Scientist: The target is the TRAM domain of RimO, the ribosomal protein uS12 methylthiotransferase of Vibrio cholerae serotype O1: QKRIGSTMQVLIDEVDEEGAIGRTYADAPEIDGLVYLNGETNLKPGELVNVVIEHADEYDLWGSILH

The starting antibody Fv is: VH: QVQLVQSGAEVKKPGASVKVSCKASGYTFTVYYINWMRQAPGQGLEWMGWISLKSGKTTYADKFQGRVTFTLDTSISTAYMELSRLRSDDTAVYYCARGLTPPRGELDYWGQGTLVTVSS VL: DVVMTQSPLSLPVTLGQPASISCRSSQSLLDSYGRSLLHWYLQKPGQSPQLLIYLASRRFSGVPDRFSGSGSGTDFTLKISRVEAEDVGVYYCMQTIDKPPTFGQGTKLEIK

Folding the sequences together gives this model.
Amino acid sequence: QKRIGSTMQVLIDEVDEEGAIGRTYADAPEIDGLVYLNGETNLKPGELVNVVIEHADEYDLWGSILH
Amino acid sequence: QVQLVQSGAEVKKPGASVKVSCKASGYTFTVYYINWMRQAPGQGLEWMGWISLKSGKTTYADKFQGRVTFTLDTSISTAYMELSRLRSDDTAVYYCARGLTPPRGELDYWGQGTLVTVSS
Amino acid sequence: DVVMTQSPLSLPVTLGQPASISCRSSQSLLDSYGRSLLHWYLQKPGQSPQLLIYLASRRFSGVPDRFSGSGSGTDFTLKISRVEAEDVGVYYCMQTIDKPPTFGQGTKLEIK
């Protein structure tokens, strides 16, 4: 919910022309929502990436790839 | 508080173009898209397209493809919609609204609307 | 395009009484995560639309709890438990499962 500024590992589920959708991976069992990555169109399903969380609501997270 | 403030009403002749601005203030991050809708007098809402605040990538509804252009000026937090080759059935109130990254595209804040009248 | 059909189109209601608005989609609005991507808006007279309900059942911030949404897949309902004068306006459902996003034709709620 209030995860803005956190870095998380995200497993990529889907990628389309608007970006990518994934889920948090491993050691965050209380975080079970989706993570949206606006504009990340070059990722592949199954990829594990580090993400900085930029926005959250009660259910989901939005972020950007941390390289 | 989040606000989307649109430019004022316009009266145009058929064949002209109109450019409507939508200035975002408050808390509007690159996770959002600016969506454009219109509403003809006494009619329902019609989606025209969106523009990503992160990339500037646009998607236009098929009906408007070739006539509408969305742009951004990020230095002043303003999105623009330009509709060309106007005809009388383009008379409508035009709205901008922000939505989260699709498919979480619910439109949580809307501009006040801009009446565009195309008189023949 | 996904067609959204609302009923009724006109809804006169007595103050203090419940109201119910139906929205049906031409295809399922369920995403692969089991959530229905269906949202409700109210457009009060002379105003722009405002978000009431998102993801079928979740109230947006500041929306009174007399508003509730229910349904899944293709059939959705917005309920107002006790209609107040400020609830007058046109209610729209909207889907975001598929491009283009589409709206229902609207339900005009008015006090009789």
């Amino acid at each position: 919910q209030k995860r803005i500024g956190s870095t998380m590992q995200v497993l990529i589920d889907e990628v389309d022309e608007e970006g990518a959708i994934g889920r948090t991976y491993a050691d965050a069992p209380e975080i079970d929502g989706l993570v949206y990555l606006n504009g990340e169109t070059n990722l592949k399903p199954g990829e594990l990436v580090n993400v900085v969380i930029e926005h959250a609501d009660e259910y989901d997270l939005w972020g950007s790839i941390l390289h | 508080q989040v606000q989307l403030v649109q430019s004022g009403a316009e009266v145009k002749k058929p064949g002209a173009s109109v450019k409507v601005s939508c200035k975002a203030s408050g808390y509007t991050f690159t996770v959002y898209y600016i969506n454009w809708m219109r509403q003809a007098p006494g009619q329902g809402l019609e989606w025209m397209g969106w523009i990503s605040l992160k990339s500037g990538k646009t998607t236009y509804a098929d009906k408007f493809q070739g006539r509408v252009t969305f742009t951004l000026d990020t230095s002043i937090s303003t999105a623009y919609m330009e509709l060309s080759r106007l005809r009388s059935d383009d008379t409508a109130v035009y709205y901008c609204a922000r939505g989260l990254t699709p498919p979480r595209g619910e439109l949580d804040y809307w501009g006040q609307g801009t009446l565009v009248t195309v008189s023949s | 395009d996904v067609v959204m059909t609302q009923s009724p189109l006109s809804l006169p209601v007595t103050l203090g009484q419940p109201a119910s608005i139906s929205c049906r989609s031409s295809q399922s609005l369920l995403d692969s995560y089991g959530r229905s991507l269906l949202h409700w808006y109210l457009q009060k007279p002379g105003q722009s639309p405002q978000l009431l309900i998102y993801l079928a059942s979740r109230r947006f911030s500041g929306v009174p709890d007399r508003f509730s949404g229910s349904g899944s897949g293709t059939d959705f309902t917005l309920k107002i438990s006790r209609v107040e004068a400020e609830d007058v306006g046109v209610y729209y459902c909207m889907q975001t499962i598929d491009k283009p996003p589409t709206f229902g034709q609207g339900t005009k709620l008015e006090i009789k």

Where do they meet?

Colleague: On strands and loops where target Ile21, Leu34, Tyr36, Asn38, His55 and Trp62 lie among acidic residues, including Glu14, Glu18, Asp57 and Asp60. All structures and binding outcomes here are computed, not measured. Numbering is sequential along each chain; binder residues carry VH or VL, and the rest are the target's.

Scientist: VH Arg104, in CDR-H3, lies against Tyr36 and Trp62 and forms salt bridges with Asp57 and Asp60. Is binding better after p.Arg104Gly, or not?

Colleague: Not better; it's predicted to be about unchanged. Glycine makes no lasting contact. Small contact shifts in CDR-H1 don't clearly explain this tolerance. The start remains the working design.

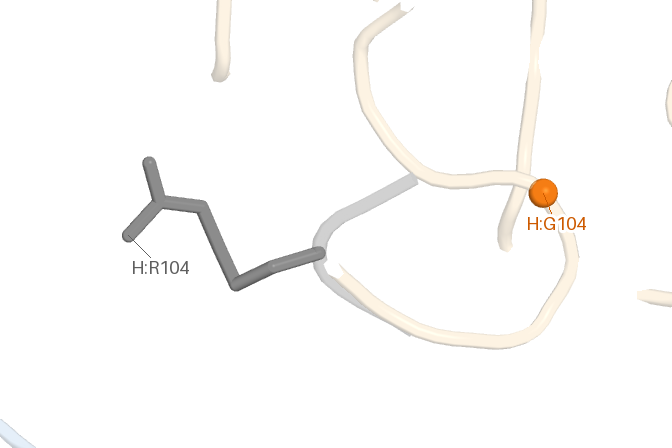
VH p.Arg104Gly, with the old binder overlaid on the new pose: old side chain gray, new orange, and no target residue (otherwise blue) close enough to draw. Only one of the repeated predictions is pictured each time, with dashes for its possible hydrogen bonds; some don't hold up in repeat predictions, and the text doesn't count them.

Scientist: VH Ser55 in CDR-H2, VL Asp31 in CDR-L1 and VL Pro101 in CDR-L3 lack stable target contacts. Choose one label for VH p.Ser55Thr with VL p.Asp31Asn and VL p.Pro101Leu: beneficial, detrimental, or neutral.

Colleague: Beneficial, by prediction, and all three enter the working design. Only VH Thr55 reaches the target, grazing Gly39. Removing a negative charge may suit this acidic site, but no single edit can take the credit.

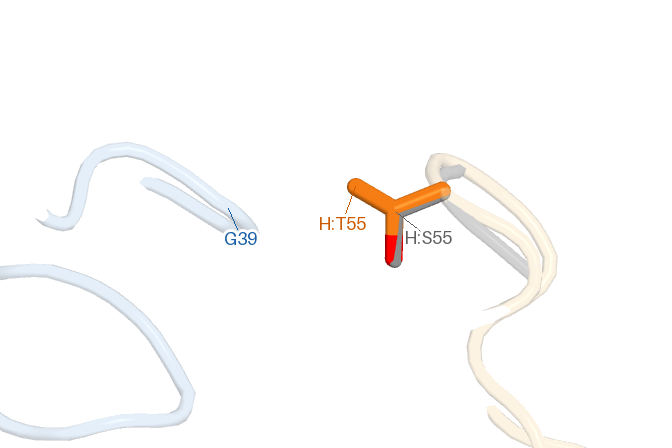
VH p.Ser55Thr beside target Gly39.

Scientist: VH Phe29, in CDR-H1, has no lasting contact either. With p.Phe29Tyr, does the binder hold on any differently?

Colleague: Yes, it's predicted to hold on better, so the edit stays. Tyrosine rests against His55, while hydrogen bonds to Asn38 rearrange. Its hydroxyl may favor a ring position facing the target.

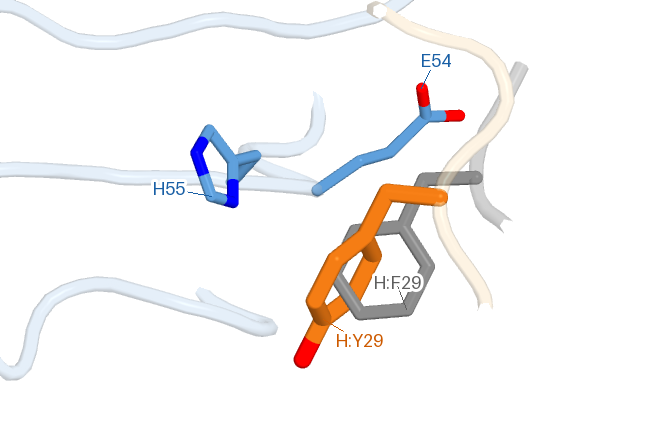
VH p.Phe29Tyr with target Glu54 and His55.

Scientist: VL Arg35, in CDR-L1, contacts Leu34 and pairs with Asp60. Classify the effect of p.Arg35Gln on affinity: enhancing, neutral, or detrimental?

Colleague: Detrimental in the prediction, so arginine stays. Glutamine hydrogen-bonds to Asp60, which probably cannot replace the salt bridge and the Leu34 contact.

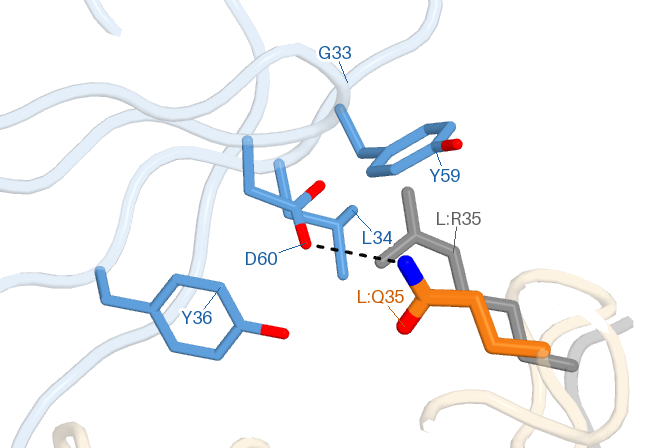
VL p.Arg35Gln with target Leu34, Tyr36 and Asp60.

Scientist: VH Tyr32, in CDR-H1, just brushes His55. Any binding benefit from p.Tyr32Asn?

Colleague: Yes, a predicted benefit, and it joins the working design. Asparagine only grazes Asn38, but VH Tyr33 gains a hydrogen bond to Glu18's backbone, and the VH Leu100 backbone gains one to Asn38. The smaller residue may let its neighbors settle closer.

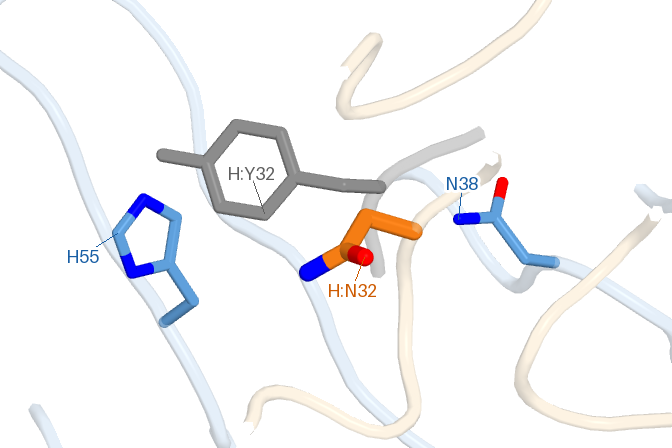
VH p.Tyr32Asn with target Asn38 and His55.

Scientist: VH Pro102, in CDR-H3, sits against Glu18. Is the p.Pro102Lys variant predicted to strengthen or weaken binding?

Colleague: Predicted to weaken it greatly, so proline stays. Lysine forms a salt bridge with Asp16, but VH Tyr33 loses a hydrogen bond to Glu18. Proline's rigidity may matter more than another charge pair.

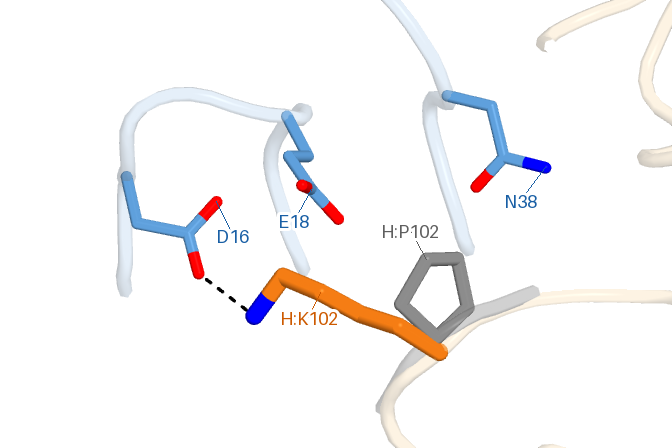
VH p.Pro102Lys with target Asp16, Glu18 and Asn38.

Scientist: VH Tyr33 hydrogen-bonds to Glu18 and touches Asn38. VH Leu100, in CDR-H3, meets Asn38, His55 and Trp62. VL Tyr33, in CDR-L1, hydrogen-bonds to Asp13 and Glu14 and covers Ile21 and Leu34. Is binding better after VH p.Tyr33Asn, VH p.Leu100Ser and VL p.Tyr33Asn together?

Colleague: No, it's predicted to be far worse, and none is kept. The new VH residues merely skim Asn38 and Trp62, respectively, while VL Asn33 retains only Glu14 and Leu34. Shrinking three large side chains probably costs buried surface, though their shares can't be separated.

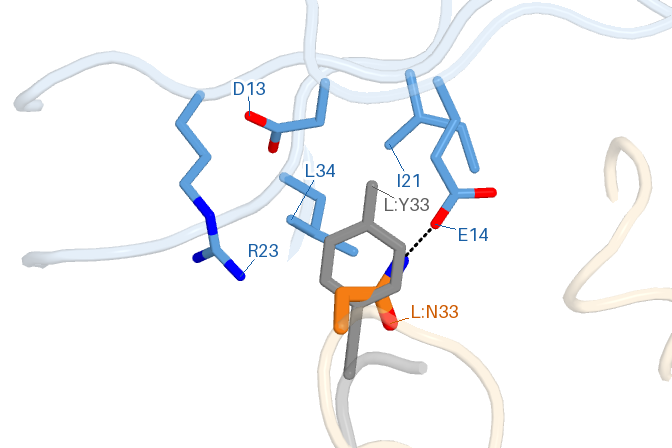
VL p.Tyr33Asn with target Asp13, Glu14, Ile21 and Leu34.

Scientist: VL Arg35 now hydrogen-bonds to Tyr36 besides meeting Leu34 and Asp60. Is p.Arg35Asn beneficial, detrimental, or neutral?

Colleague: Detrimental, as modelled, so it's dropped. Asparagine holds none of those contacts. Like glutamine, it presumably lacks the reach and charge this spot favors.

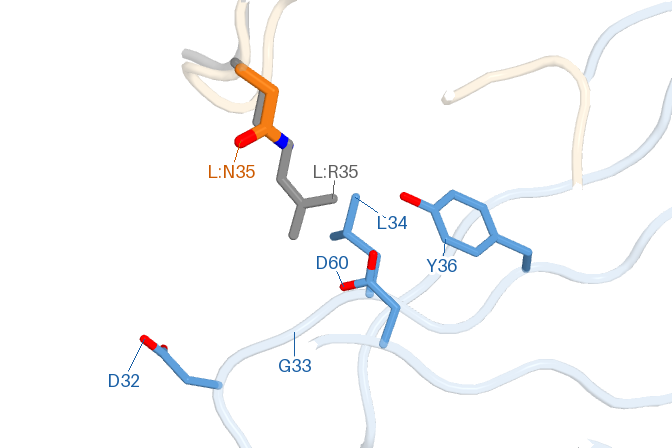
VL p.Arg35Asn with target Leu34, Tyr36 and Asp60.

Scientist: VH Tyr33 engages Glu18 and Asn38, VH Thr55 grazes Gly39, and VH Pro103, in CDR-H3, rests on Ile21 and Tyr36. If we swap in p.Tyr33Asn, p.Thr55Val and p.Pro103Asn, all in VH, does the hold change?

Colleague: Yes, the binder is predicted to lose much of its hold, so the working design stands. VH Val55 and VH Asn103 keep their predecessors' contacts, but VH Asn33 disengages and VH Trp50 leaves Glu18. That suggests the missing tyrosine matters, without isolating it.

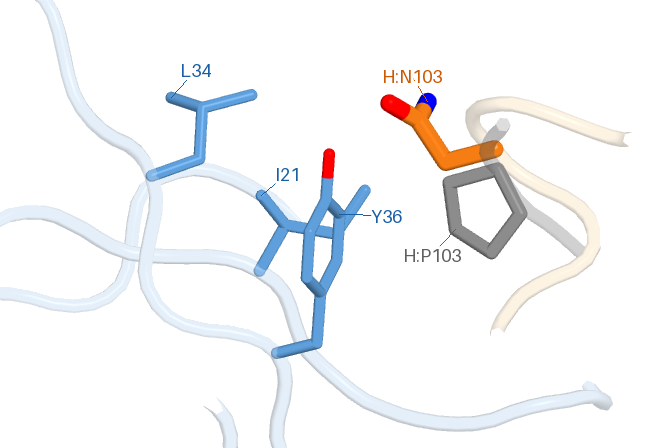
VH p.Pro103Asn with target Ile21, Leu34 and Tyr36.

Scientist: VL Ser32, in CDR-L1, hydrogen-bonds to Glu14. How would you classify the effect of p.Ser32Asn on affinity?

Colleague: Neutral, by prediction; serine stays. Asparagine bonds to Glu14 too, apparently an even trade.

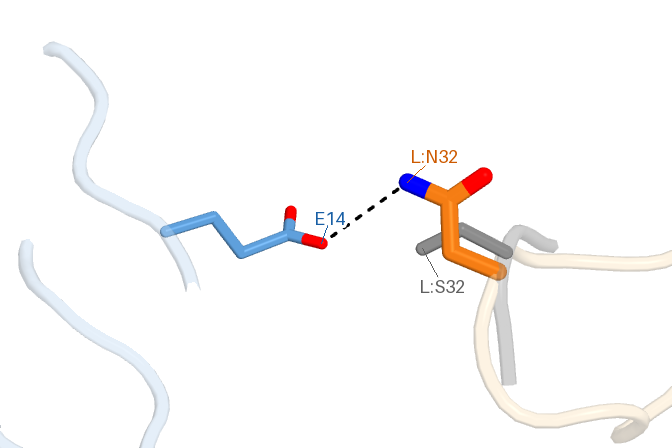
VL p.Ser32Asn beside target Glu14.

Scientist: VL Arg58, in CDR-L2, leans on Tyr59. Any benefit from p.Arg58Lys?

Colleague: No predicted benefit, no harm; arginine stays. Lysine also meets Tyr59, probably because either long side chain can lie along the ring.

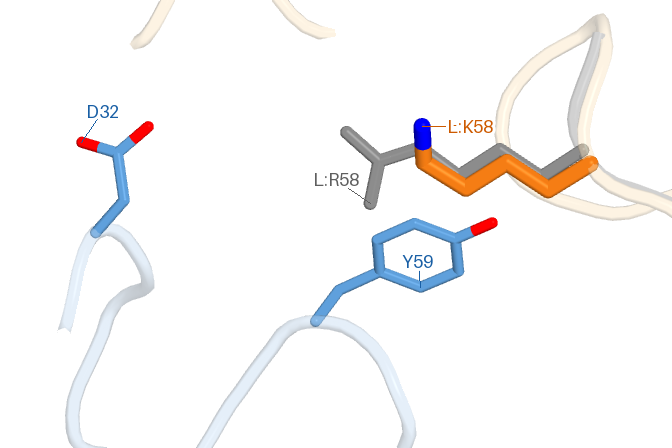
VL p.Arg58Lys with target Asp32 and Tyr59.

Scientist: Back to VL Ser32 and its bond to Glu14. Does the p.Ser32His variant strengthen or weaken binding?

Colleague: Neither; predicted binding stays about the same, and serine remains. Histidine only brushes Glu14, suggesting that this hydrogen bond contributes little.

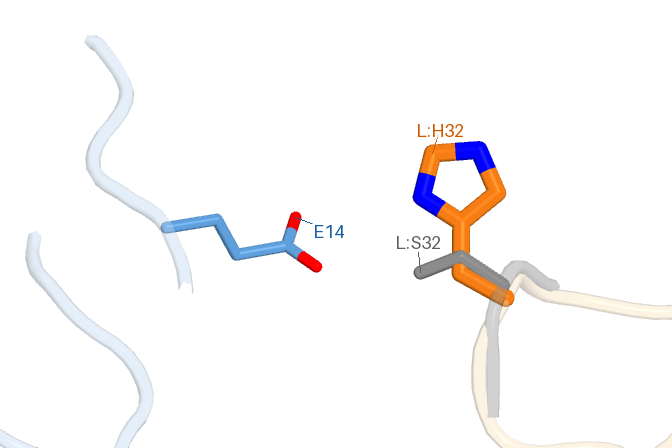
VL p.Ser32His beside target Glu14.

Scientist: VH Thr101, in CDR-H3, touches Tyr36 and Trp62 and hydrogen-bonds to Asn38. Is binding better after p.Thr101Trp, or not?

Colleague: It's predicted to be far worse, so threonine stays. Tryptophan bonds to Glu18's backbone and spreads over Glu18 through Ile21, Tyr36 and Asn38. However, VH Tyr33, VH Trp50 and VH Pro102 each lose a Glu18 contact, so its bulk probably displaces well-fitted neighbors.

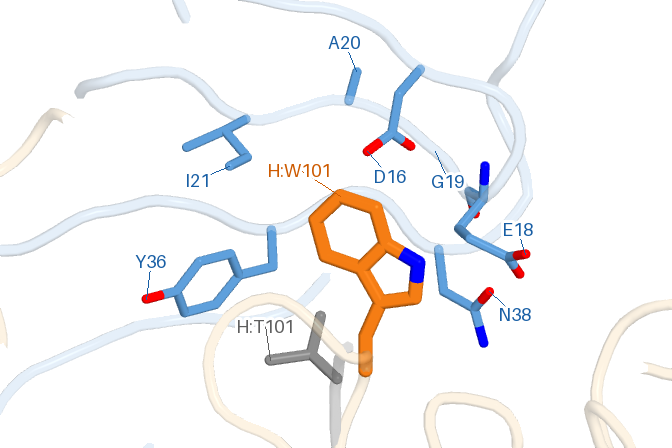
VH p.Thr101Trp with target Glu18, Ile21, Tyr36 and Asn38.

Scientist: VH Arg104 still meets Tyr36, Trp62, Asp57 and Asp60. Choose one label for p.Arg104His.

Colleague: Strongly detrimental in the prediction; arginine stays. Histidine contacts only Ile21, and the three preceding loop residues each lose a contact. Lost salt bridges alone are a doubtful explanation, since glycine is tolerated in the starting design. The ring may disturb the loop, or the working design may depend more on arginine.

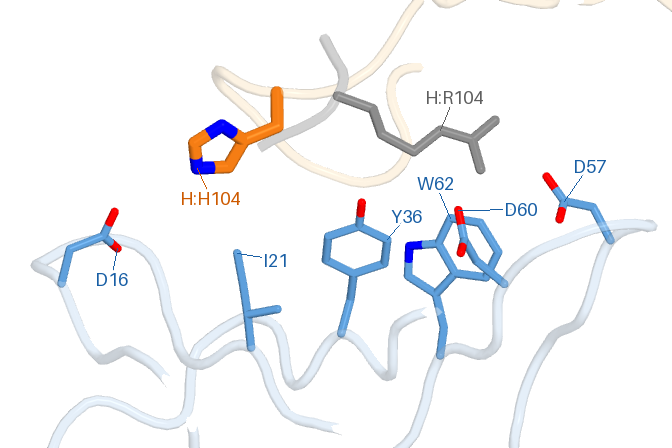
VH p.Arg104His with target Ile21, Tyr36, Asp57, Asp60 and Trp62.

Scientist: VH Val31, in CDR-H1, hydrogen-bonds to Asn38 through its own backbone. With p.Val31Asn, does the binder hold on any differently?

Colleague: Yes, it's expected to hold on better, and the edit is kept. The backbone bond persists, and VH Tyr29 gains a hydrogen bond to Asn38. The benefit may be indirect, through the loop's positioning.

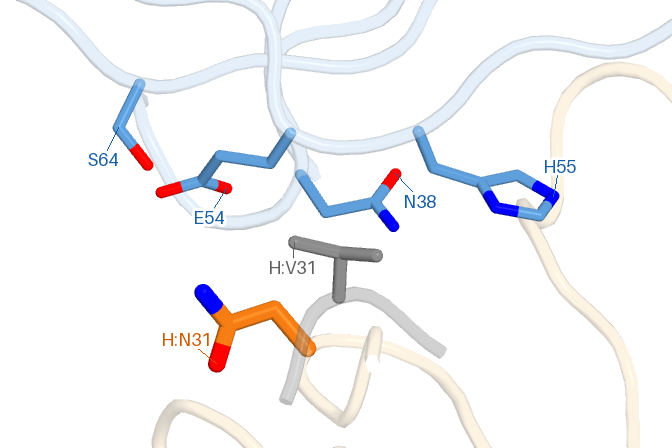
VH p.Val31Asn with target Asn38, Glu54, His55 and Ser64.

Scientist: VL Thr96, in CDR-L3, has no consistent target contact. Is p.Thr96Ser enhancing, neutral, or detrimental?

Colleague: Neutral for computed affinity; threonine stays. Serine doesn't engage either, so the interface probably never feels the missing methyl group.

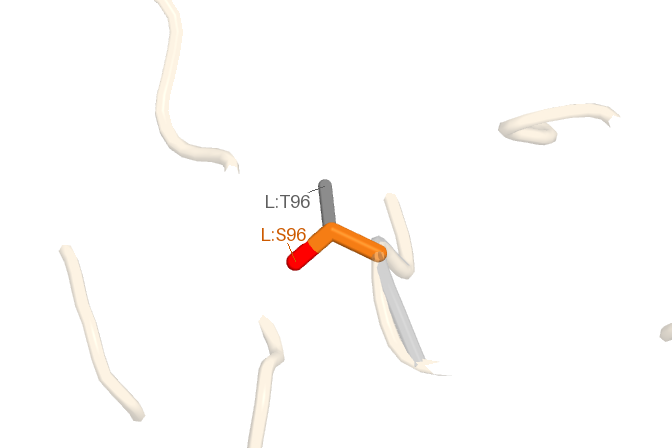
VL p.Thr96Ser, with no target residue near enough to draw.

Scientist: VH Tyr29 bonds to Asn38 and contacts Glu54, His55 and Trp62. VH Asn32 grazes Asn38, and VL Arg35 meets Leu34, Tyr36 and Asp60. Any benefit from combining VH p.Tyr29Phe, VH p.Asn32Tyr and VL p.Arg35Gln?

Colleague: None. It's a large predicted liability and is dropped. VH Phe29 disengages, VH Tyr32 brushes His55, and VL Gln35 only skims arginine's partners. Each of these residues is also the poorer choice in a single-edit comparison, so all three plausibly contribute.

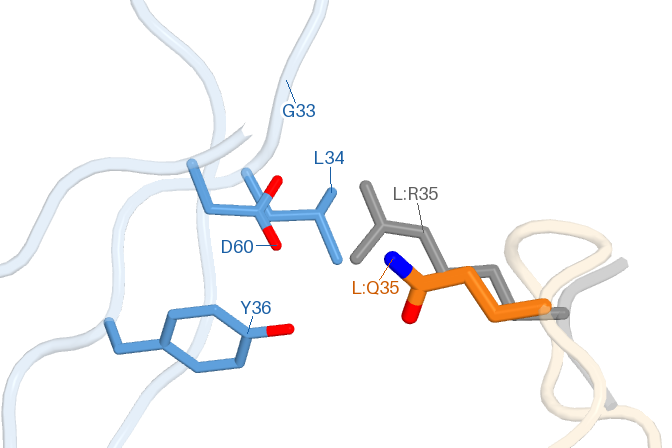
VL p.Arg35Gln with target Gly33, Leu34, Tyr36 and Asp60.

Scientist: Which design ranks best overall?

Colleague: The one carrying VH p.Phe29Tyr, p.Val31Asn, p.Tyr32Asn and p.Ser55Thr, plus VL p.Asp31Asn and p.Pro101Leu. It is predicted to bind far better than the start, with a confidently modelled interface.

Its sequence is: VH: QVQLVQSGAEVKKPGASVKVSCKASGYTYTNNYINWMRQAPGQGLEWMGWISLKTGKTTYADKFQGRVTFTLDTSISTAYMELSRLRSDDTAVYYCARGLTPPRGELDYWGQGTLVTVSS VL: DVVMTQSPLSLPVTLGQPASISCRSSQSLLNSYGRSLLHWYLQKPGQSPQLLIYLASRRFSGVPDRFSGSGSGTDFTLKISRVEAEDVGVYYCMQTIDKPLTFGQGTKLEIK

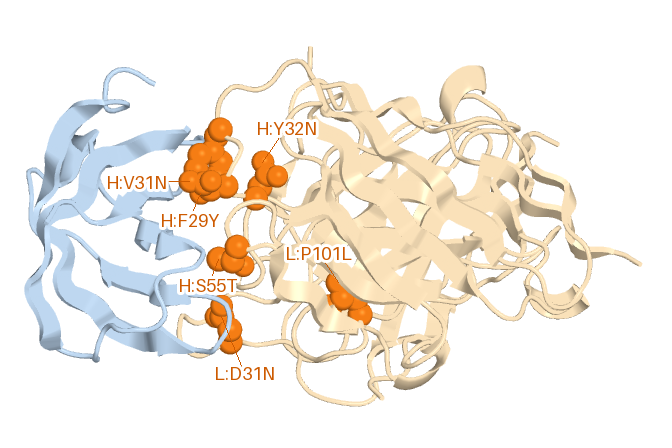
The final complex, target pale blue and binder pale orange, with side chains that differ from the start as orange spheres.

Scientist: So what does this target want from a binder?

Colleague: The predictions favor hydrogen bonds around Asn38 and snug contact with the nearby aromatic residues. In CDR-H1, that means tyrosine at VH 29 and small, polar asparagines at VH 31 and 32. In CDR-H3, they favor compact VH Thr101 and rigid VH Pro102. Asp60 is best met by long, positive VL Arg35; VH Arg104 pairs with it too, though the evidence for needing that arginine is mixed.

Both chains' Tyr33, which combine broad rings with bonds to acidic residues, and hydrophobic VH Leu100 look worth keeping, on evidence from combined edits only. VL 32, 58 and 96 tolerate the substitutions tried. The predictions argue against shortening VL Arg35 and against tryptophan at VH 101, lysine at VH 102 or histidine at VH 104, even though each of those three makes new contacts.